Mutating a minibinder against a Marinoscillum protein

The target is the viral A-type inclusion protein from Marinoscillum.

Target sequence: MKKILLICLVLAAACSQTKKEDTKGLKDQVMEVHDAVMPKMGELRMTEKQLLAMADSVAGDTTAAARYRELAVAVSSANKSMMTWMHGFDPDFAGSEEEVKAYLEGQLKEIEEVKRLMLSSLEEGQKALN

Starting binder sequence: EDLFEIALRRSGHRVSPENEEEERERMREIFLEAFRASGMTIDELAERIRSDPDYRREVEEMFDAFMKVRGEPQ

Structure prediction before any mutation:
């Protein structure tokens, strides 16, 4: 009986340690995505300004001007999505190990979507400026 | 003194002491690049922070959000 209890305690401790390490790894993955794309915010702001300037420069062509402004909105919205994500992310989210894991998995999907929006809007905007 | 150090000093945030020098440099690089504006040097950005309250508020708001996601309390 005591040996079985000790084995269960050791297994529970190992399981808890493994889950704690998995949770730390998930948070690191979230921050890696954030840190990889947050630096692009400056380039997005510059691209937005250039698109708006192009829209103004082609004023007589309302279709071209509308396209430039549409691309500028997409770039601006992508930057805002990063700000919104940062405002909502709780790096110290408290809960059971399962609740914290689920939270971080959801946050990883959210920051990956922010990354997709930032990179795709940047690519489309830059294509239009070249 | 660059934009990251100005923002850090003005905000009252602290960088955690664990690996402080390495983490501080990483945060500096991320934050400075996120604010790199075409045509302005780091000195010009720092002067704009001192002279333009609207720009200063924008920088401070982004810095606070950036430090929050890293778990660095104010």
């Amino acid at each position: 009986m005591k040996k079985i209890l000790l084995i269960c305690l050791v297994l529970a401790a190992a399981c808890s340690q493994t889950k704690k390490e998995d949770t730390k790894g998930l948070k690191d993955q979230v921050m890696e995505v954030h840190d990889a794309v947050m630096p692009k915010m400056g380039e997005l702001r510059m691209t937005e300004k250039q698109l708006l300037a192009m829209a103004d420069s082609v004023a007589g062509d309302t279709t071209a001007a509308a396209r430039y402004r549409e691309l500028a909105v997409a770039v601006s919205s992508a930057n805002k999505s990063m700000m919104t994500w940062m405002h909502g992310f709780d790096p110290d989210f408290a809960g059971s190990e399962e609740e914290v894991k689920a939270y971080l998995e959801g946050q990883l999907k959210e920051i990956e979507e922010v990354k997709r929006l930032m990179l795709s809007s940047l690519e489309e905007g830059q294509k239009a400026l070249n | 003194e660059d934009l990251f150090e100005i923002a850090l000093r003005r905000s009252g945030h602290r960088v955690s002491p664990e690996n402080e020098e390495e983490e501080r440099e990483r945060m500096r690089e991320i934050f400075l690049e996120a604010f790199r504006a075409s045509g302005m040097t780091i000195d010009e950005l720092a002067e704009r922070i001192r002279s333009d309250p609207d720009y200063r508020r924008e920088v401070e708001e982004m810095f606070d959000a950036f430090m929050k996601v890293r778990g660095e309390p104010q």

Every structure and outcome here is a computer prediction, not a laboratory measurement.

1. Are the binder mutations p.Ile30Phe and p.Ala65Leu likely to make it stickier toward the target? No, it is predicted to be far less sticky. In binder helix 2, Ile30 rests against target Asp35, Met38 and Pro39, whereas Phe30 misses Asp35. In helix 4, Leu65 extends alanine's contact with target Met86 to Met83 and His87. The added bulk may fit poorly: the binder shifts, losing its Arg26 salt bridge to target Asp35 and its Ala34 backbone hydrogen bond to target Gly42.

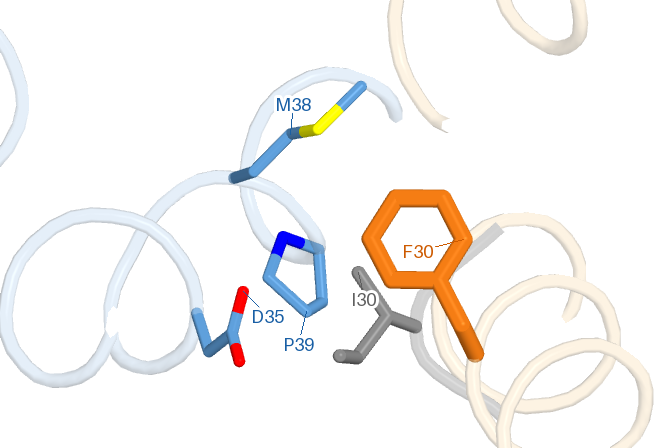
The p.Ile30Phe site, with the old side chain in gray, the new one in orange, and target Asp35, Met38 and Pro39 in blue. Each close-up shows one of several predicted models, with close polar atoms joined by dashes; the text goes by what most predictions agree on, which may be fewer bonds.

2. Do p.Ala34Glu and p.Arg70Leu make this a weaker binder? Yes, far weaker in the prediction. Binder Ala34 sits against target Met38 and hydrogen-bonds through its backbone to Gly42 and Arg45. Binder Arg70, in helix 4, touches target Met31 and forms a salt bridge with Asp35, which leucine cannot do. The candidate cannot be placed reliably on the target, so its contacts are unknown.

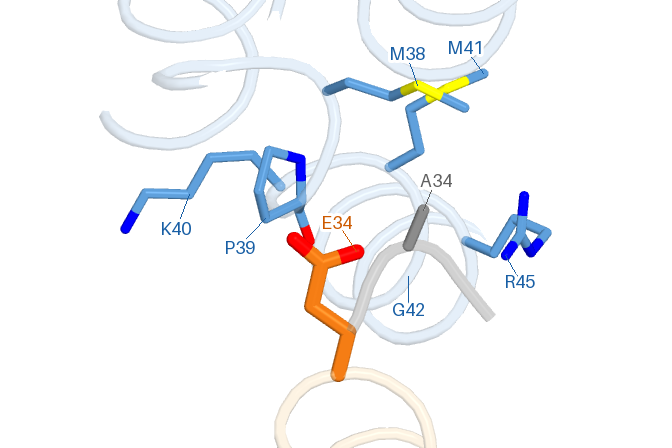
The p.Ala34Glu mutation laid onto the earlier pose, with target Met38, Pro39, Lys40, Met41, Gly42 and Arg45.

3. In which direction do p.Phe35Met and p.Ser38Pro shift affinity? Upward; predicted affinity rises. Binder Phe35, in helix 2, only grazes target Arg45, while its replacement makes a backbone hydrogen bond to it. In the following loop, Pro38 keeps serine's contact with target Met46 and adds Glu43, and binder Ala37 now meets Met46 too. Proline may steady the loop, though the two effects cannot be separated. This candidate becomes the parent sequence.

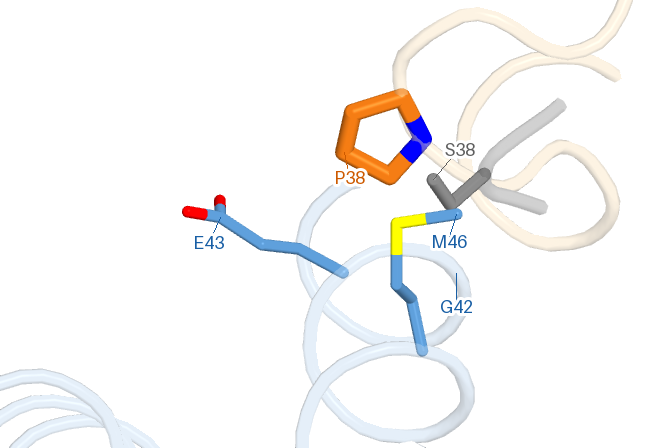
The p.Ser38Pro site, with the old binder laid onto the new pose beside target Gly42, Glu43 and Met46.

4. Is p.Arg26Ala with p.Glu33Lys an upgrade? No, more of a predicted sidegrade, and the parent sequence stays. In binder helix 2, Ala26 gives up the salt bridge to target Asp35, while Lys33 leans on target Pro39 as glutamate does. Binder Lys68 gains a hydrogen bond to the backbone of target Met86. The lost bridge seems dispensable here, or else compensated.

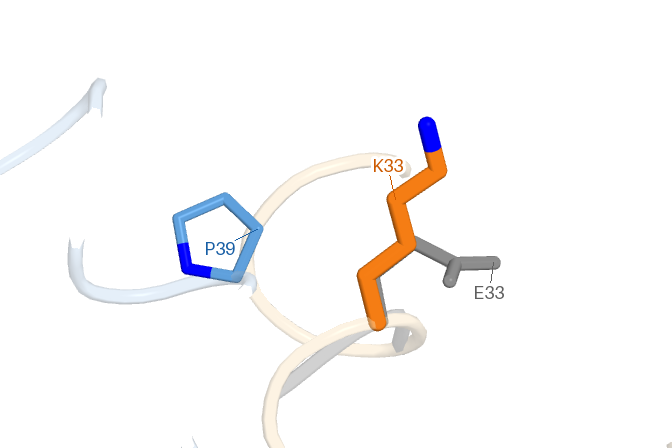
The p.Glu33Lys site beside target Pro39.

5. Can I order p.Arg36Lys with p.Pro38Leu without worrying about losing binding? No, binding is expected to drop. In the binder loop, Lys36 loses arginine's faint contact with target Gly42 and Glu43, and Leu38 meets target Gly42 instead of Glu43 and Met46. Binder Ala34 gains target Pro39 but loses Met38 and the Gly42 hydrogen bond, suggesting that proline helps position this stretch.

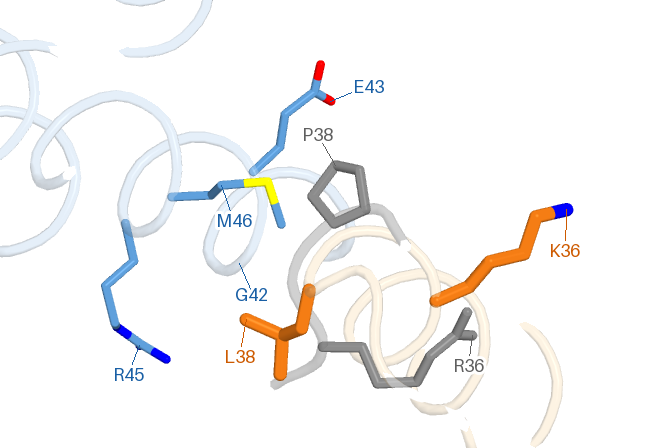
The p.Pro38Leu and p.Arg36Lys sites with target Gly42, Glu43, Arg45 and Met46.

6. How does p.Ile30Asn with p.Glu33Pro compare with the parent sequence? It falls short in predicted affinity. Binder Asn30 keeps target Asp35 and Pro39 but loses Met38, plausibly because a polar amide suits methionine poorly. Binder Pro33 retains target Pro39 and adds a backbone hydrogen bond to Gly42, but may strain helix 2. The binder also loses its Met35 hydrogen bond to target Arg45 and its Arg70 bridge to target Asp35.

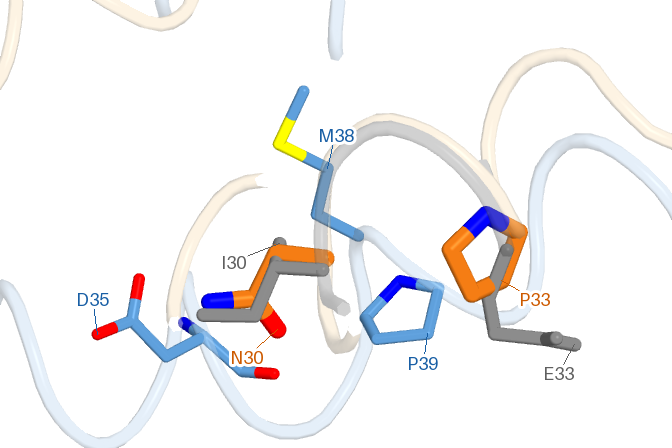
The p.Ile30Asn and p.Glu33Pro sites with target Asp35, Met38 and Pro39.

7. Are p.Arg36Pro and p.Met62Ala likely to make the binder stickier? No, it is predicted to be less sticky. Binder Met62, in helix 4, nestles among target Met38, Met41 and Met83; alanine scarcely reaches Met83, probably leaving this greasy patch underfilled. Binder Pro36 gains contact with target Arg45, but binder Ala34 and Met35 lose their backbone hydrogen bonds to it. Either mutation could be responsible.

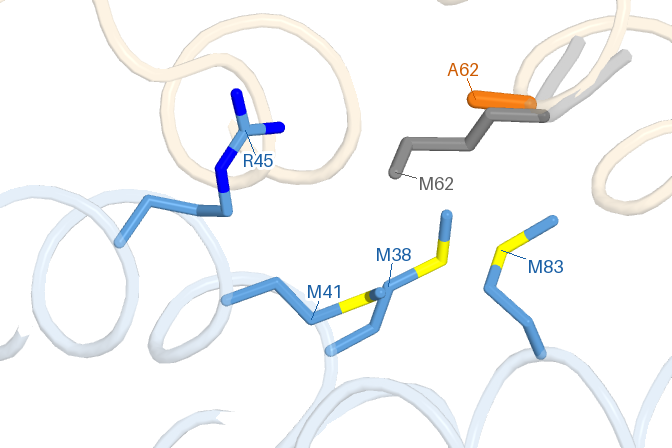
The p.Met62Ala site with target Met38, Met41, Arg45 and Met83.

8. Do p.Phe66Met and p.Lys68Ile make a weaker binder? Not weaker, just about equivalent in the prediction. In binder helix 4, Met66 keeps phenylalanine's contact with target Met38 but loses His34. Binder Lys68 only brushes target Pro91, and isoleucine likewise skims Met86, His87, Phe89 and Pro91. Neither original side chain appears essential, but the parent sequence stays.

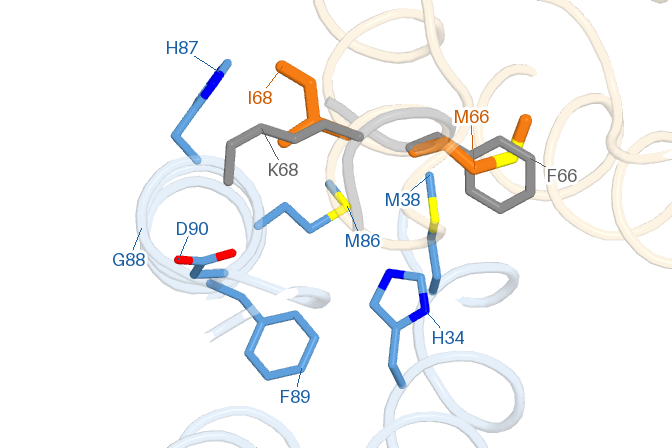
The p.Phe66Met and p.Lys68Ile sites with target His34, Met38, Met86, His87, Gly88, Phe89 and Asp90.

9. Which way do p.Ala34Arg and p.Arg70Val move affinity? Downward; predicted affinity drops sharply. The binder shifts, and its residue 34 leaves target Met38, Gly42 and Arg45 for Met86, Pro91 and the backbone of Phe89. Binder Val70 touches target His87 instead of pairing with Asp35, and binder Arg26 loses its bridge too. The new contacts apparently cannot replace the original arrangement.

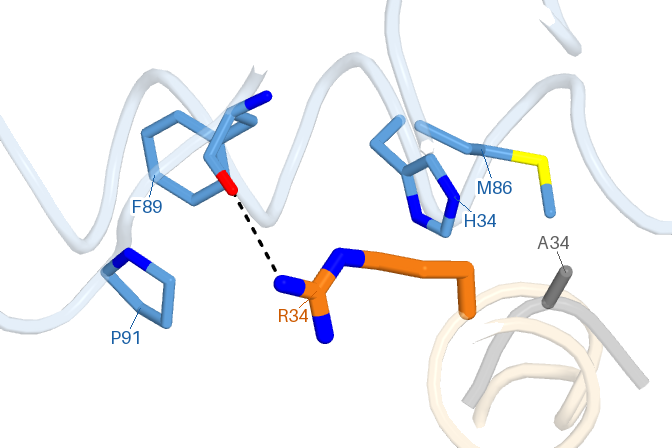
The p.Ala34Arg site, with the old binder laid onto the new pose beside target His34, Met86, Phe89 and Pro91.

10. Is p.Ile30Phe with p.Met35Arg an upgrade? No, a large predicted downgrade. Binder Phe30 again touches target Met38 and Pro39 but misses Asp35. Binder Arg35 puts positive charge near target Arg45 in place of a backbone hydrogen bond, and binder Ala34 loses its own bond to that arginine. Repulsion and an ill-fitting ring may both contribute.

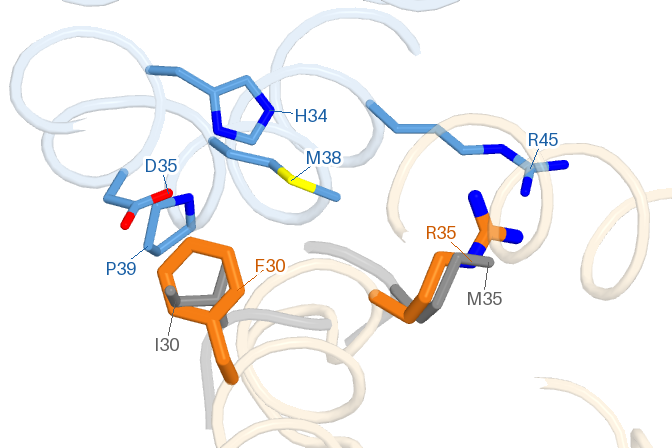
The p.Ile30Phe and p.Met35Arg sites with target His34, Asp35, Met38, Pro39 and Arg45.

11. Can I order p.Arg26Tyr with p.Pro38Phe without risking binding? No, predicted binding drops. Binder Tyr26 loses the bridge to target Asp35 and finds no lasting partner, while Phe38 trades target Glu43 and Met46 for Arg45. Binder Ile30 also comes away from target Asp35, Met38 and Pro39, suggesting that helix 2 is less well seated.

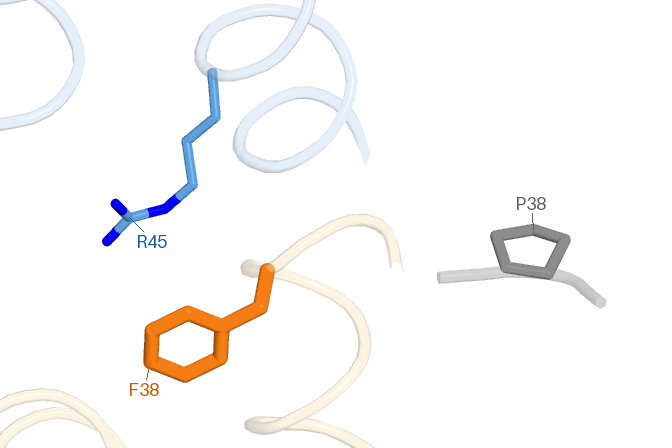
The p.Pro38Phe site, with the old binder laid onto the new pose beside target Arg45.

12. How does p.Ala34Trp with p.Phe66Asn compare with the parent sequence? It matches it closely in predicted affinity and is not kept. Binder Trp34 retains target Met38 and the Gly42 hydrogen bond, adds Pro39 and loses the Arg45 bond. Binder Asn66 leaves target Met38 and only grazes His34 and Met86. New contacts, including binder Met35 with target Met41 and binder Tyr55 with target Arg45, may offset losses at binder Arg26 and Ile30. Position 34 can evidently accommodate bulk in this setting.

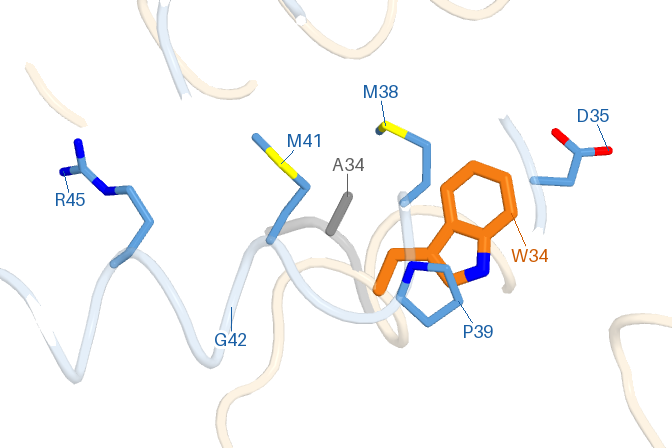
The p.Ala34Trp site with target Asp35, Met38, Pro39, Met41, Gly42 and Arg45.

13. Are p.Ile30Lys and p.Val69Trp likely to make the binder stickier? No, far less sticky by prediction. Binder Lys30 gives up isoleucine's hydrophobic packing for a salt bridge to target Asp35, while binder Arg26 loses its own. In helix 4, Trp69 extends valine's contacts with target Met86 and Phe89 to Met31, His34 and Trp85. Lost packing at position 30 or crowding at 69 may outweigh that wider reach.

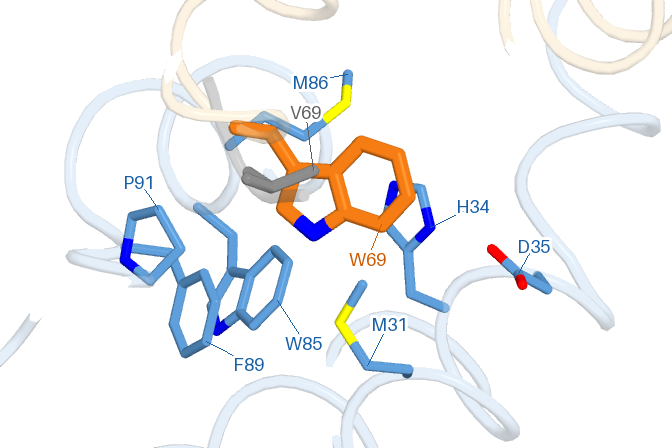
The p.Val69Trp site with target Met31, His34, Asp35, Trp85, Met86, Phe89 and Pro91.

14. Do p.Glu20Ser and p.Arg36Lys make a weaker binder? Not weaker; it is predicted to be stronger, in fact. Binder loop position 20 has no lasting target contact before or after, and Lys36 skims target Gly42 and Glu43 just as arginine does. The contacts do not explain the gain. Both mutations pass into the new parent sequence.

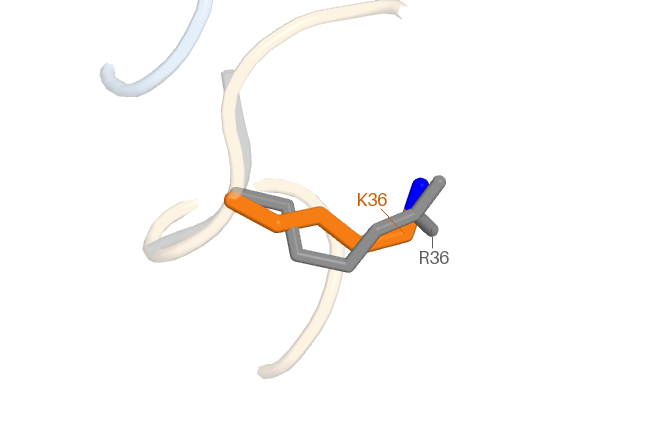
The p.Arg36Lys site, with no target residue close enough to draw.

15. In which direction do p.Lys36Arg and p.Ala37Met shift affinity? Neither; predicted affinity is about unchanged, so the parent sequence stays. In the binder loop, Arg36 brushes target Arg45 as well as Gly42 and Glu43, and Met37 adds target Arg45 to alanine's contact with Met46. The extra reach seems to offer little.

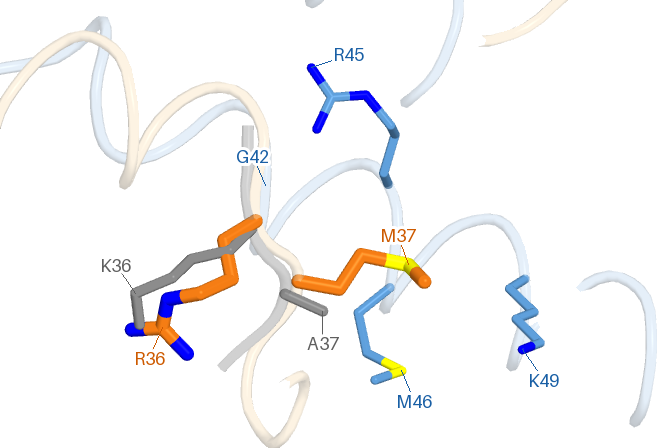
The p.Ala37Met and p.Lys36Arg sites with target Gly42, Arg45, Met46 and Lys49.

16. Is p.Ile6Leu with p.Lys36Ala an upgrade? No, a predicted sidegrade, and it is not carried forward. Binder position 6, in helix 1, makes no stable target contact with either side chain. Binder Ala36 lightly touches target Gly42 and Glu43, as lysine does, plus Arg45. A long, charged side chain appears unnecessary there.

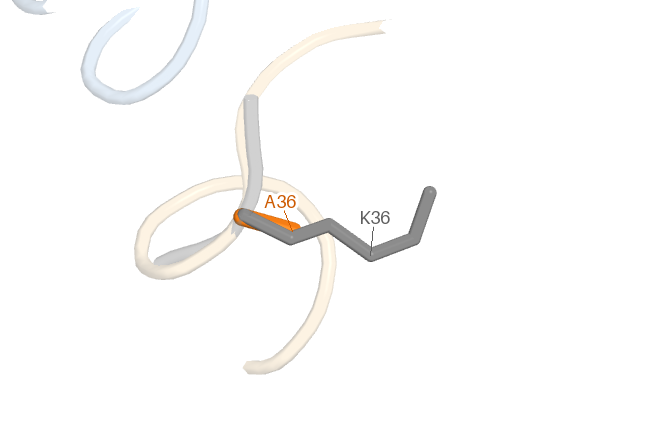
The p.Lys36Ala site, with no target residue near enough to show.

17. Can I order p.Val69Pro with p.Gly71Tyr without worrying about binding? No, binding is expected to fall steeply. Binder Pro69 keeps target Met86 and Phe89 and adds Met31 and Trp85, but may distort helix 4. In the next loop, Tyr71 loses glycine's slight contact with target Pro91 and Asp92. Binder Glu72 now lies near target Asp92, where the negative charges may repel.

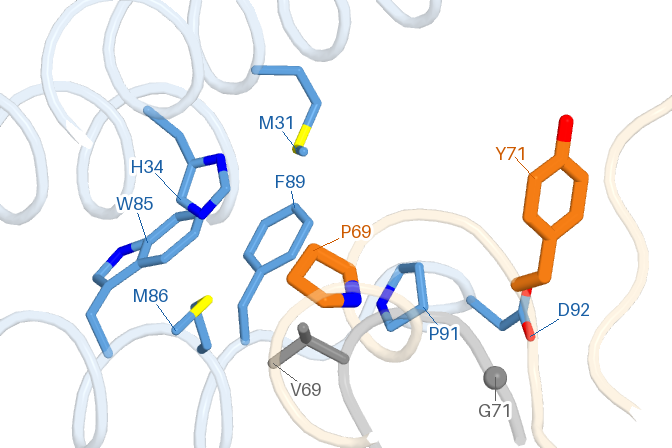
The p.Val69Pro and p.Gly71Tyr sites with target Met31, His34, Trp85, Met86, Phe89, Pro91 and Asp92.

18. How does p.Arg26Glu with p.Arg48Ile compare with the parent sequence? It falls far short in predicted affinity. Binder Glu26 loses arginine's packing and salt bridge with target Asp35, and may be repelled by it. In helix 3, Ile48 removes a positive charge near target Lys49 but makes no lasting contact. The binder shifts, pulling its Ile30 off target Asp35, Met38 and Pro39.

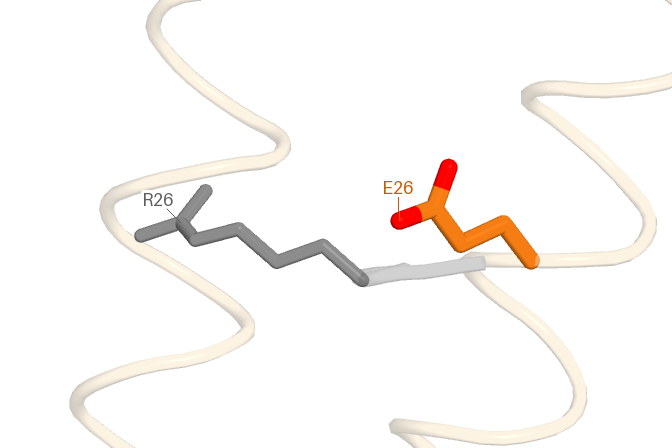
The p.Arg26Glu site, with the old binder laid onto the new pose and no target residue close enough to draw.

19. Are p.Pro38Phe and p.Arg48Leu likely to make the binder stickier? No, it is predicted to be much less sticky. Phenylalanine replaces the binder proline that rests on target Glu43 and Met46, and leucine removes the like charge near target Lys49. No trustworthy bound arrangement emerges, so new contacts cannot explain the result, though it agrees with the other losses of Pro38.

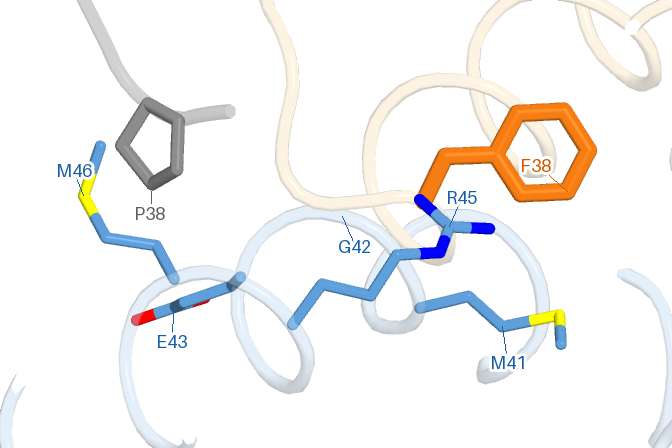
The p.Pro38Phe mutation laid onto the earlier pose, with target Met41, Gly42, Glu43, Arg45 and Met46.

The best design overall is candidate 14, carrying p.Glu20Ser, p.Phe35Met, p.Arg36Lys and p.Ser38Pro. It is predicted to bind better than the starting design, and its interface is modelled with confidence.

Final binder sequence: EDLFEIALRRSGHRVSPENSEEERERMREIFLEAMKAPGMTIDELAERIRSDPDYRREVEEMFDAFMKVRGEPQ

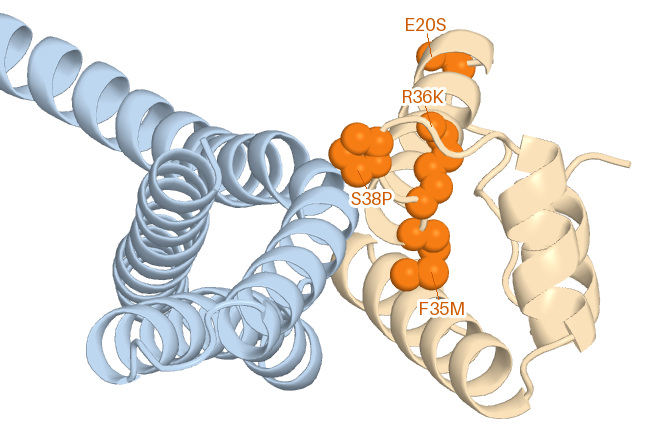
The final complex, with the target in pale blue, the binder in pale orange and side chains that differ from the start as orange spheres.

The predictions favor a binder that covers this methionine-rich target with hydrophobic side chains from helices 2 and 4, although paired mutations make each position's role an inference. They favor branched, aliphatic Ile30 against target Met38 and Pro39, long Met62 among target Met38, Met41 and Met83, and compact Val69 against target Met86 and Phe89. Around that core, they favor backbone hydrogen bonds from binder Ala34 to target Gly42 and Arg45 and from binder Met35 to target Arg45, with a rigid binder Pro38 against target Glu43 and Met46. Binder Arg26 and Arg70 complement target Asp35, though alanine at 26 is tolerated in one pairing. Binder positions 36, 37, 66 and 68 accept some variety.

The predictions disfavor candidates with aromatic or polar residues at binder position 30, charge at 34, alanine at 62, tryptophan or proline at 69, or replacements for Pro38 or Arg70. They also argue against bringing like charges toward target Asp35, Arg45 or Asp92.